# Binding a greasy helical face with polar edges: a minibinder for signal recognition particle 54 kDa protein 2

The target is signal recognition particle 54 kDa protein 2 from seed plants (Spermatophyta), possibly one domain of it. The site poses a mixed chemical problem. Leucine, isoleucine, valine and methionine side chains form broad apolar patches on its helices, while serines, asparagines, exposed backbone and a few charged residues interrupt them. A binder must cover the first without leaving the second unsatisfied.

Target sequence: MVLAELGTSISRALQQMSNATIIDEKVLNECLNEITRALLQSDVQFKLVRDMQTNIKKIVNLDDLAAGHNKRKIIQQVQISLFSD

Starting minibinder, the first template: SRFRRRVERLAERVIRRLLRRGDDRSLIKAVILSEARRTIRIQRRIVRDSPAKAEAVDRILEIAAVQILRLAA

Computed backbone of the complex, before any changes:
């Protein structure tokens, strides 16, 4: 619907998450919900947006990341996504 | 298609920069951007045969590119 809002929403959500003192489940969920809402308002199919949110939560495990266990998994998953063109 | 390739290269550059930083916040941003990029690409493929809908997705990418550049700065 309003295309300018999609780009602004993504940037704002990531900035707000970056500005949080601690990134916990609440902060991550608020960021994802804002991005989800923007994509749905832009007529991206609900199933795709739901899958996106599920995938992000599957890849980002905050407890594992804090313990230092998750970084290699994240880097590997993102690199695989970049090669899938 | 030329615009889509530009936005994809921009997103790739930003995502790679975030991976190089390697801190937790940058890695979380990289996952979110990478998954959003993949989601939009799948949507573009689904609506490929509708010129109006494909054009609408391409315009979404144009606006998102401006905001992605602000994240890279």
């Amino acid at each position: 619907m309003v295309l300018a809002e999609l780009g602004t929403s993504i940037s704002r959500a990531l900035q707000q998450m970056s500005n949080a003192t601690i990134i916990d489940e609440k902060v991550l969920n608020e960021c994802l919900n804002e991005i989800t809402r923007a994509l749905l308002q832009s007529d991206v199919q609900f199933k795709l947006v739901r899958d996106m949110q599920t995938n992000i939560k599957k890849i980002v495990n905050l407890d594992d990341l804090a313990a230092g266990h998750n970084k290699r998994k994240i880097i590997q998953q993102v690199q695989i996504s970049l090669f899938s063109d | 298609s030329r615009f889509r390739r530009r936005v994809e290269r921009l997103a790739e550059r930003v995502i790679r920069r975030l991976l190089r930083r390697g801190d937790d916040r940058s890695l979380i941003k990289a996952v979110i951007l990478s998954e959003a990029r993949r989601t939009i690409r799948i949507q573009r493929r689904i609506v490929r045969d509708s010129p109006a809908k494909a054009e609408a997705v391409d315009r979404i990418l144009e606006i998102a590119a401006v905001q992605i550049l602000r994240l890279a700065a």

In the starting model, binder helix 2 runs through the centre of the interface. Its I28 and V31 meet target residues such as M17, I56 and V60, and its D24 forms a salt bridge with target K71. Helix 1 lies near target L82, and helix 3 near L3, L6 and L14.

Structures and outcomes alike are computed, not measured, so every effect on binding is a prediction read from a model. Each design is compared with the template, the running best. Mutations predicted to improve it are carried forward; all others are dropped.

## 1. V31F/R38H

Both mutations lie in binder helix 2. V31 sits against target I56, I59, V60 and I74, whereas R38 only grazes N55 and S81.

On the model's evidence, I'd call V31F/R38H a loser for binding the target. F31 keeps all of V31's contacts and extends to Q77 and V78, while H38 has no lasting contact. Nearby, L27 exchanges I74 for I75, and E35 loses I59. The bulkier aromatic ring may fit this apolar patch poorly, but the paired change leaves the cause open.

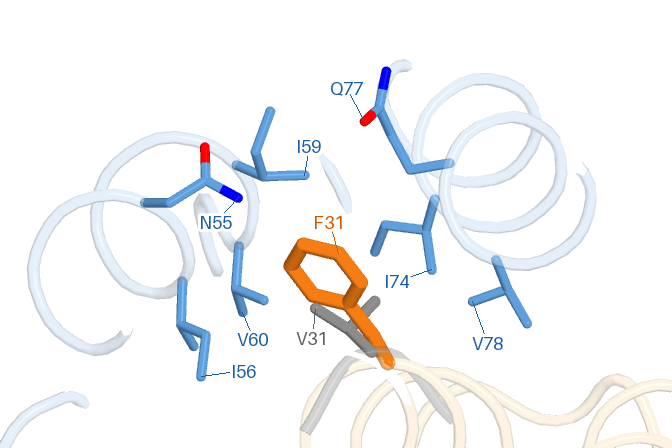
Close-up of V31F, with the old side chain gray, the new one orange and target residues including I56, I59, V60 and I74 blue. Only one of the repeated predictions is pictured each time, with dashes for its possible hydrogen bonds; a bond that most other predictions lack is treated as absent in the text.

## 2. K29L

K29, in binder helix 2, hydrogen-bonds to target S18.

Should K29L be made, recognition of the target is predicted to improve. L29 gives up that hydrogen bond and lies against M17 instead. Elsewhere, R37 gains a hydrogen bond to the backbone of S81, and I68 reaches L14. A likely reason is that an uncharged, apolar side chain is the better neighbour for M17. L29 enters the template.

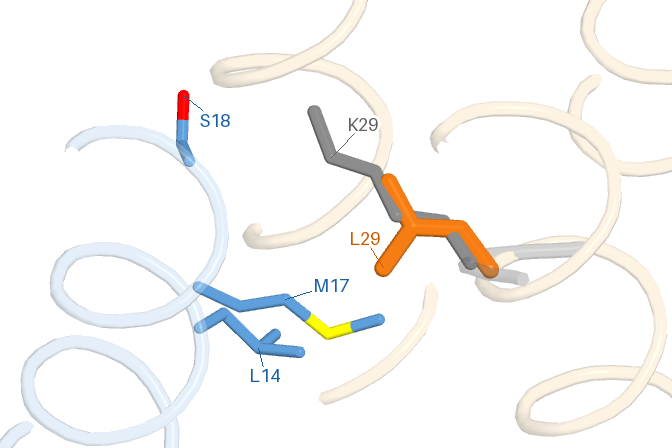
Close-up of K29L with target residues L14, M17 and S18.

## 3. I15E/I60L/Q67E

I15, in binder helix 1, touches target L82. In helix 3, I60 meets L39 and S42, while Q67 contacts I10 and S11 and hydrogen-bonds to S11.

The model says I15E/I60L/Q67E leaves the interface with the target intact, with predicted binding about the same. E15 stays against L82, L60 adds L6, and E67 keeps S11 but loses I10. R37 now bonds to S81's side chain rather than its backbone, I32 loses M17, and E35 loses its hydrogen bond to N55. Gains and losses may offset one another; the separate effects cannot be read from this design.

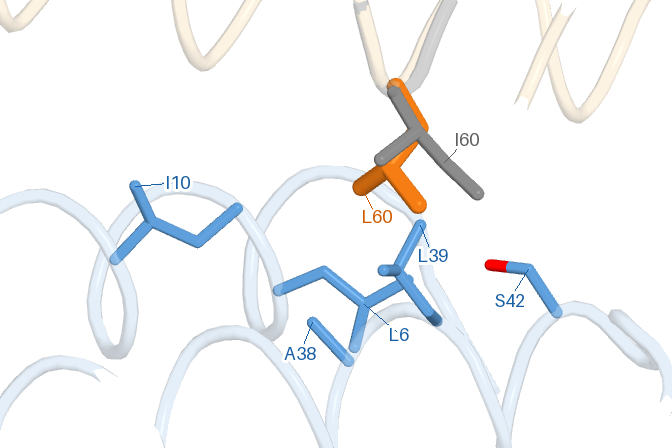
Close-up of I60L with target residues L6, I10, A38, L39 and S42.

## 4. A36M/K53R/Q67E

A36, in binder helix 2, makes slight contact with target M52. K53, in helix 3, has no lasting contact, and Q67 touches I10 and S11, with a hydrogen bond to S11.

Carrying A36M/K53R/Q67E, the binder is predicted to be improved in binding relative to the template. M36 covers I35 and M52, R53 still contacts nothing consistently, and E67 meets S11 and L14 without the former hydrogen bond. The longer apolar side chain at 36 plausibly helps, but the three contributions are not separated. All three mutations join L29 in the template.

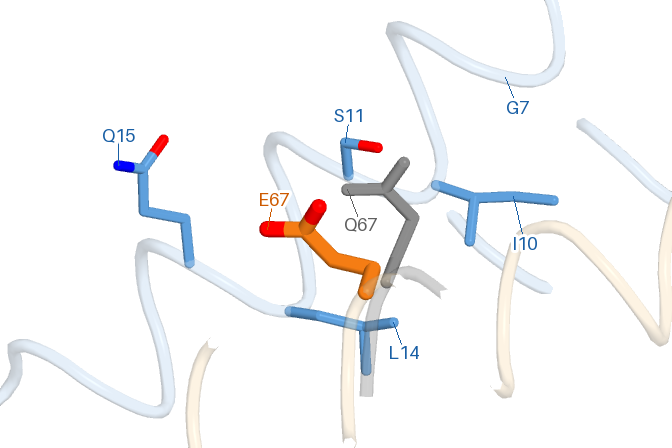
Close-up of Q67E with target residues G7, I10, S11, L14 and Q15.

## 5. E12K

E12, in binder helix 1, lies at the margin of target L82.

What E12K produces, where the target is concerned, is predicted binding much like the template's. K12 settles against L82 and forms a salt bridge with D85, as expected for opposite charges. R16 loses its contact with L82, however, and the binder's E8 comes near the like-charged D85. These changes may cancel, though the contacts do not prove it.

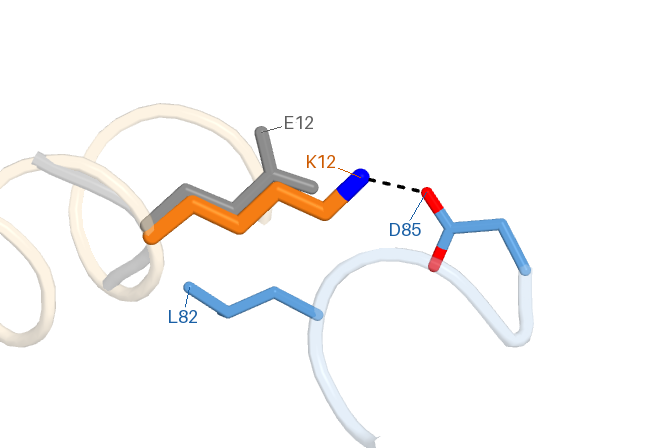
Close-up of E12K with target residues L82 and D85.

## 6. E35Q

E35, in binder helix 2, hydrogen-bonds to target N55 and touches I56.

I'd call E35Q neutral for predicted binding of the target. Q35 retains both interactions and adds I59, while S34 loses its hydrogen bond to S81. Glutamine is close to glutamate in size and still polar, so the negative charge itself probably matters little here.

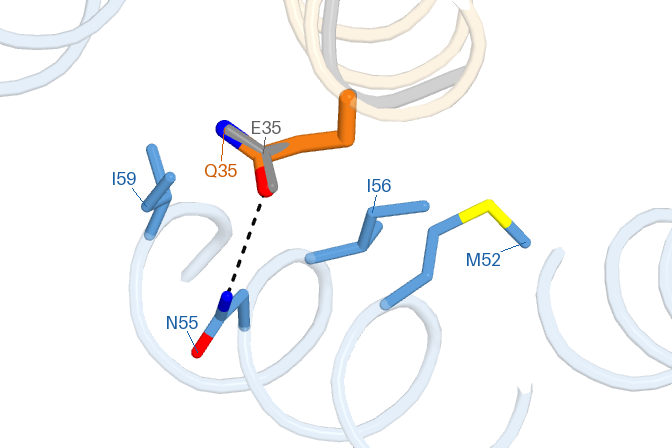
Close-up of E35Q with target residues M52, N55, I56 and I59.

## 7. R59Y/R70S

Both residues belong to binder helix 3. R59 rests against target L3, and R70 makes only marginal contact with Q15.

Should R59Y/R70S be made, recognition of the target is expected to continue unaltered. Y59 keeps L3 and adds G7; S70 touches nothing consistently. R53 gains a salt bridge with D43, and the contact with Q45 passes from I46 to V47. Since L3 is apolar, an aromatic ring can plausibly replace arginine beside it, but the extra contacts bring no predicted gain.

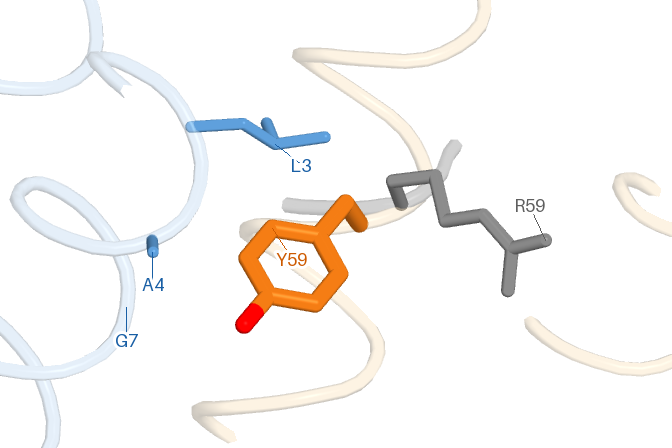
Close-up of R59Y with target residues L3, A4 and G7.

## 8. V57P

V57, in binder helix 3, has a slight contact with target V44.

The model says V57P weakens the interface with the target. P57 itself touches both S42 and V44, A56 also meets S42, and I60 reaches L3 and I10. In helix 2, R25 loses its hydrogen bond to the backbone of S18, and I28 loses M17. The local contacts grow, so they do not explain the predicted decline; the losses in helix 2 may contribute.

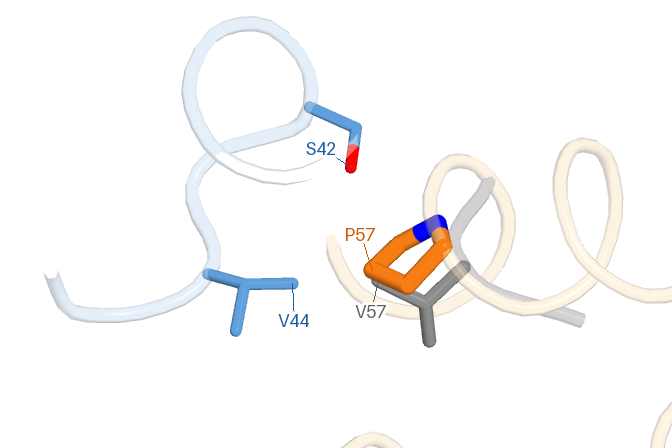
Close-up of V57P with target residues S42 and V44.

## 9. E12D/R25N/R37A

E12, in helix 1, skirts target L82. In helix 2, R25 hydrogen-bonds to the backbone of S18 and A20 and touches S18 and I23, while R37 hydrogen-bonds to the backbone of S81.

Carrying E12D/R25N/R37A, the binder is predicted to be impaired in binding relative to the template. D12 contacts L82, but N25 keeps only A20's backbone and I23, and A37 has no lasting contact. The shorter side chains at 25 and 37 probably reach too little of the target, although their shares of the loss remain unresolved.

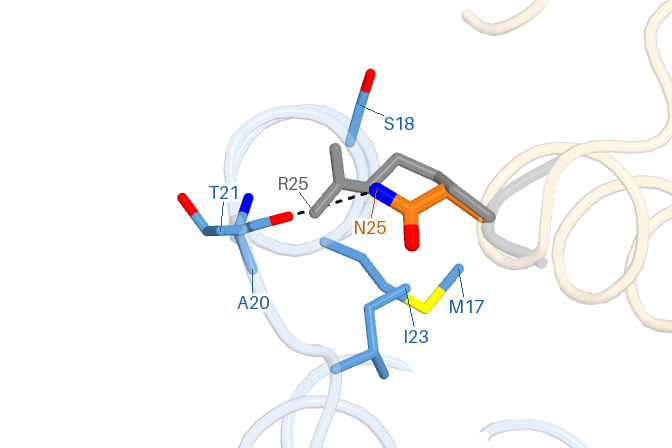
Close-up of R25N with target residues M17, S18, A20, T21 and I23.

## 10. R16K/R25K

R16, in binder helix 1, touches target L82. R25, in helix 2, bonds to the backbone of S18 and A20 and lies against S18 and I23.

What R16K/R25K produces, where the target is concerned, is essentially unaltered predicted binding. Both lysines reproduce the listed contacts of the arginines they replace. Retained length and positive charge offer a simple explanation.

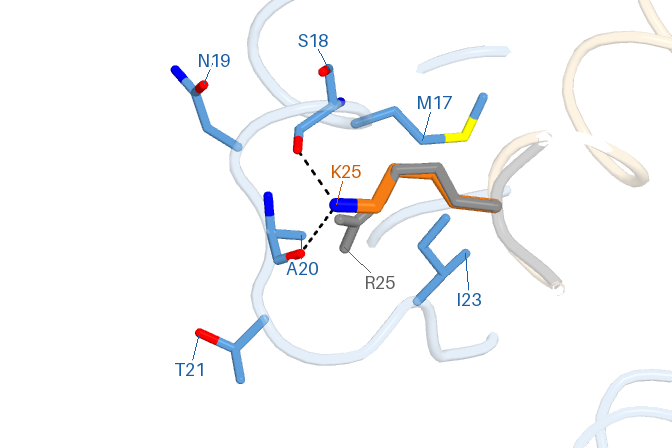
Close-up of R25K with target residues M17, S18, N19, A20, T21 and I23.

## 11. R59F

R59, in binder helix 3, again starts against target L3.

I'd call R59F neutral for predicted binding of the target. F59 keeps L3. R53 gains a salt bridge with D43 and R25 a hydrogen bond to the backbone of T21, but R25 loses its packing against S18 and L29 its contact with M17. An apolar ring seems compatible with L3, without offering a predicted advantage over arginine.

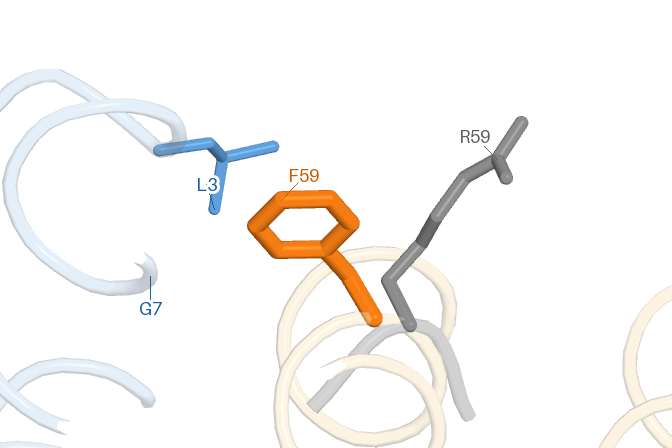
Close-up of R59F with target residues L3 and G7.

## 12. R16Y/R37H/L71I

R16, in binder helix 1, contacts target L82; R37, in helix 2, bonds to the backbone of S81; and L71, in helix 3, touches L14, Q15 and S18.

Should R16Y/R37H/L71I be made, recognition of the target is expected to continue unaltered. Y16 retains L82, H37 only brushes S81 and L82, and I71 loses Q15. E35 gains a hydrogen bond to S81 as S34 loses one, and R41 exchanges its salt bridge with D85 for a hydrogen bond to the backbone of S84. The similar size and apolar character of isoleucine may explain why much of the contact at 71 survives.

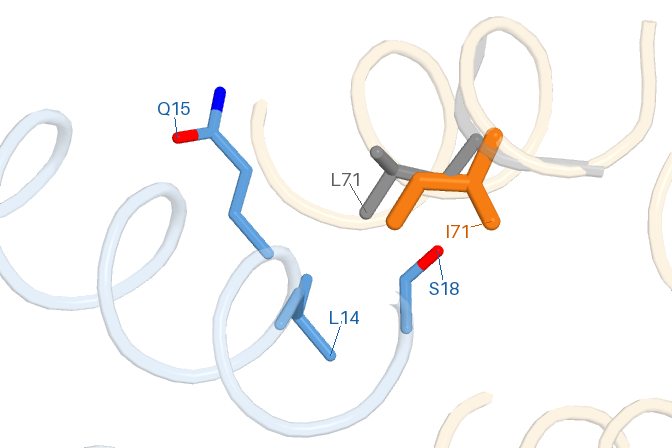
Close-up of L71I with target residues L14, Q15 and S18.

## 13. A30E/V31M

Both residues are in binder helix 2. A30 lies at the edge of target V78, and V31 fits against I56, I59 and V60.

The model says A30E/V31M weakens the interface with the target. E30 makes only slight contact with I74, I75 and V78; M31 gains I74 and Q77 but loses I56. I28 also loses V60, and the binder's E8 and E12 approach like-charged D85. A charged side chain beside apolar residues is a plausible liability, but M31 could equally contribute.

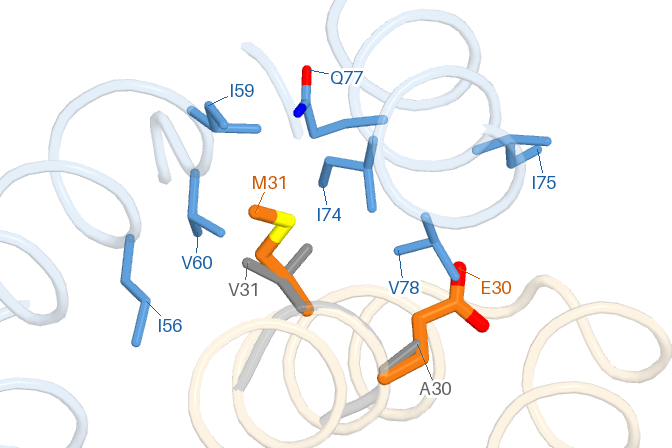
Close-up of V31M and A30E with target residues I56, I59, V60, I74, I75, Q77 and V78.

## 14. I15M/L19M/I28R

In helix 1, I15 touches target L82 and L19 touches I75 and V78. In helix 2, I28 sits among M17, I23, V60 and L65.

Carrying I15M/L19M/I28R, the binder is predicted to be impaired in binding relative to the template. M15 adds V78, and M19 keeps its neighbours. R28 forms a salt bridge with D64 but loses M17 and L65. Placing a positive charge in this largely apolar setting is the likeliest cause, though the design does not isolate it.

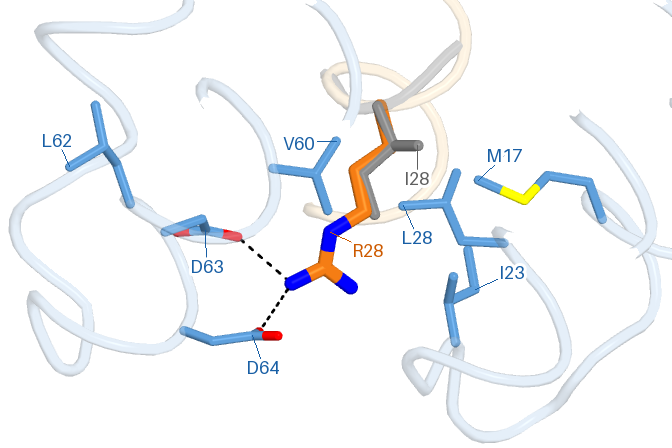
Close-up of I28R with target residues M17, I23, L28, V60, L62, D63 and D64.

## 15. I28V/L29I

Both positions are in binder helix 2. I28 contacts target M17, I23, V60 and L65, and L29 contacts M17.

What I28V/L29I produces, where the target is concerned, is roughly unaltered predicted binding. V28 retains only M17, I29 also keeps M17, and L71 loses S18. Both replacements remain apolar, which may preserve compatibility, but the contacts do not explain why the losses at 28 cost so little.

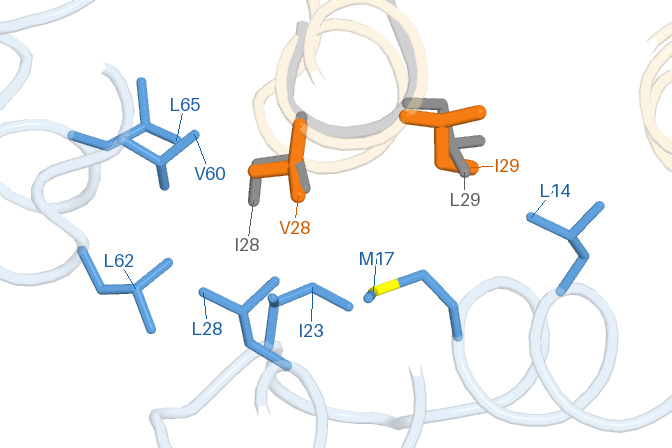
Close-up of I28V and L29I with target residues L14, M17, I23, L28, V60, L62 and L65.

## 16. V57P/I60L

Both mutations lie in binder helix 3. V57 touches target V44 only slightly, and I60 rests against L39.

I'd call V57P/I60L a winner for binding the target, as far as the model can predict. P57 meets S42 and V44, while L60 spans L3, L6, I10, A38 and L39. R53 also forms a salt bridge with D43. Leucine's broader apolar contact is a plausible reason, but the benefit belongs to the pair: V57P alone is predicted to be worse, and I60L has not been tested alone. Both mutations enter the template.

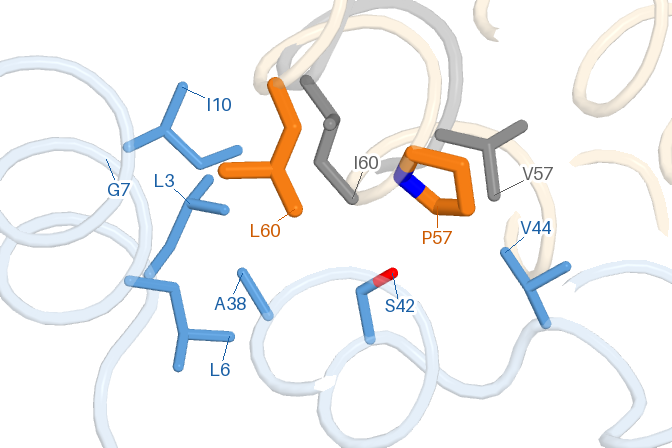
Close-up of I60L and V57P with target residues L3, L6, G7, I10, A38, S42 and V44.

## The resulting design

The overall best design combines K29L, A36M, K53R, Q67E, V57P and I60L. Its predicted improvement over the starting minibinder is large, and its modelled interface is confident; actual binding remains unknown.

Final sequence: SRFRRRVERLAERVIRRLLRRGDDRSLILAVILSEMRRTIRIQRRIVRDSPARAEAPDRLLEIAAVEILRLAA

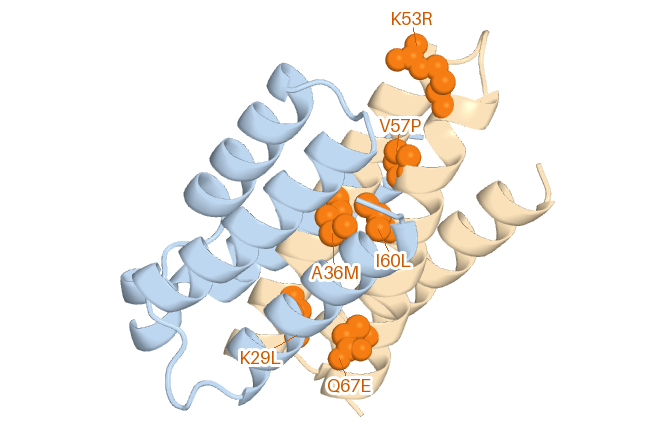
The whole final complex, with the target pale blue, the binder pale orange and the side chains that differ from the start shown as orange spheres.

## What this target wants from a binder

The predictions favor an apolar core on binder helix 2. Position 28 should stay aliphatic: valine is tolerated alongside L29I, whereas arginine appears in a weaker design. Position 29 favors leucine over lysine beside target M17, and isoleucine seems acceptable. Valine is the safest choice at 31, since phenylalanine and methionine both occur in weaker designs, though never alone. Methionine at 36 suits I35 and M52, with its separate benefit unproven.

On helix 3, leucine at 60 is favored together with proline at 57; that proline should not be introduced by itself. Position 59 accepts arginine, tyrosine or phenylalanine against L3. Glutamate at 67 is compatible with the best design, but its own contribution is unknown.

At the polar edges, a long, positively charged residue at 25 suits the backbone of S18 and A20, and asparagine there is a risk. Position 35 accepts glutamate or glutamine near N55. New salt bridges deserve caution: those gained with E12K and I28R bring no predicted improvement. Above all, the predictions advise against trading apolar cover at the centre for charge, or assuming that more contacts mean tighter binding.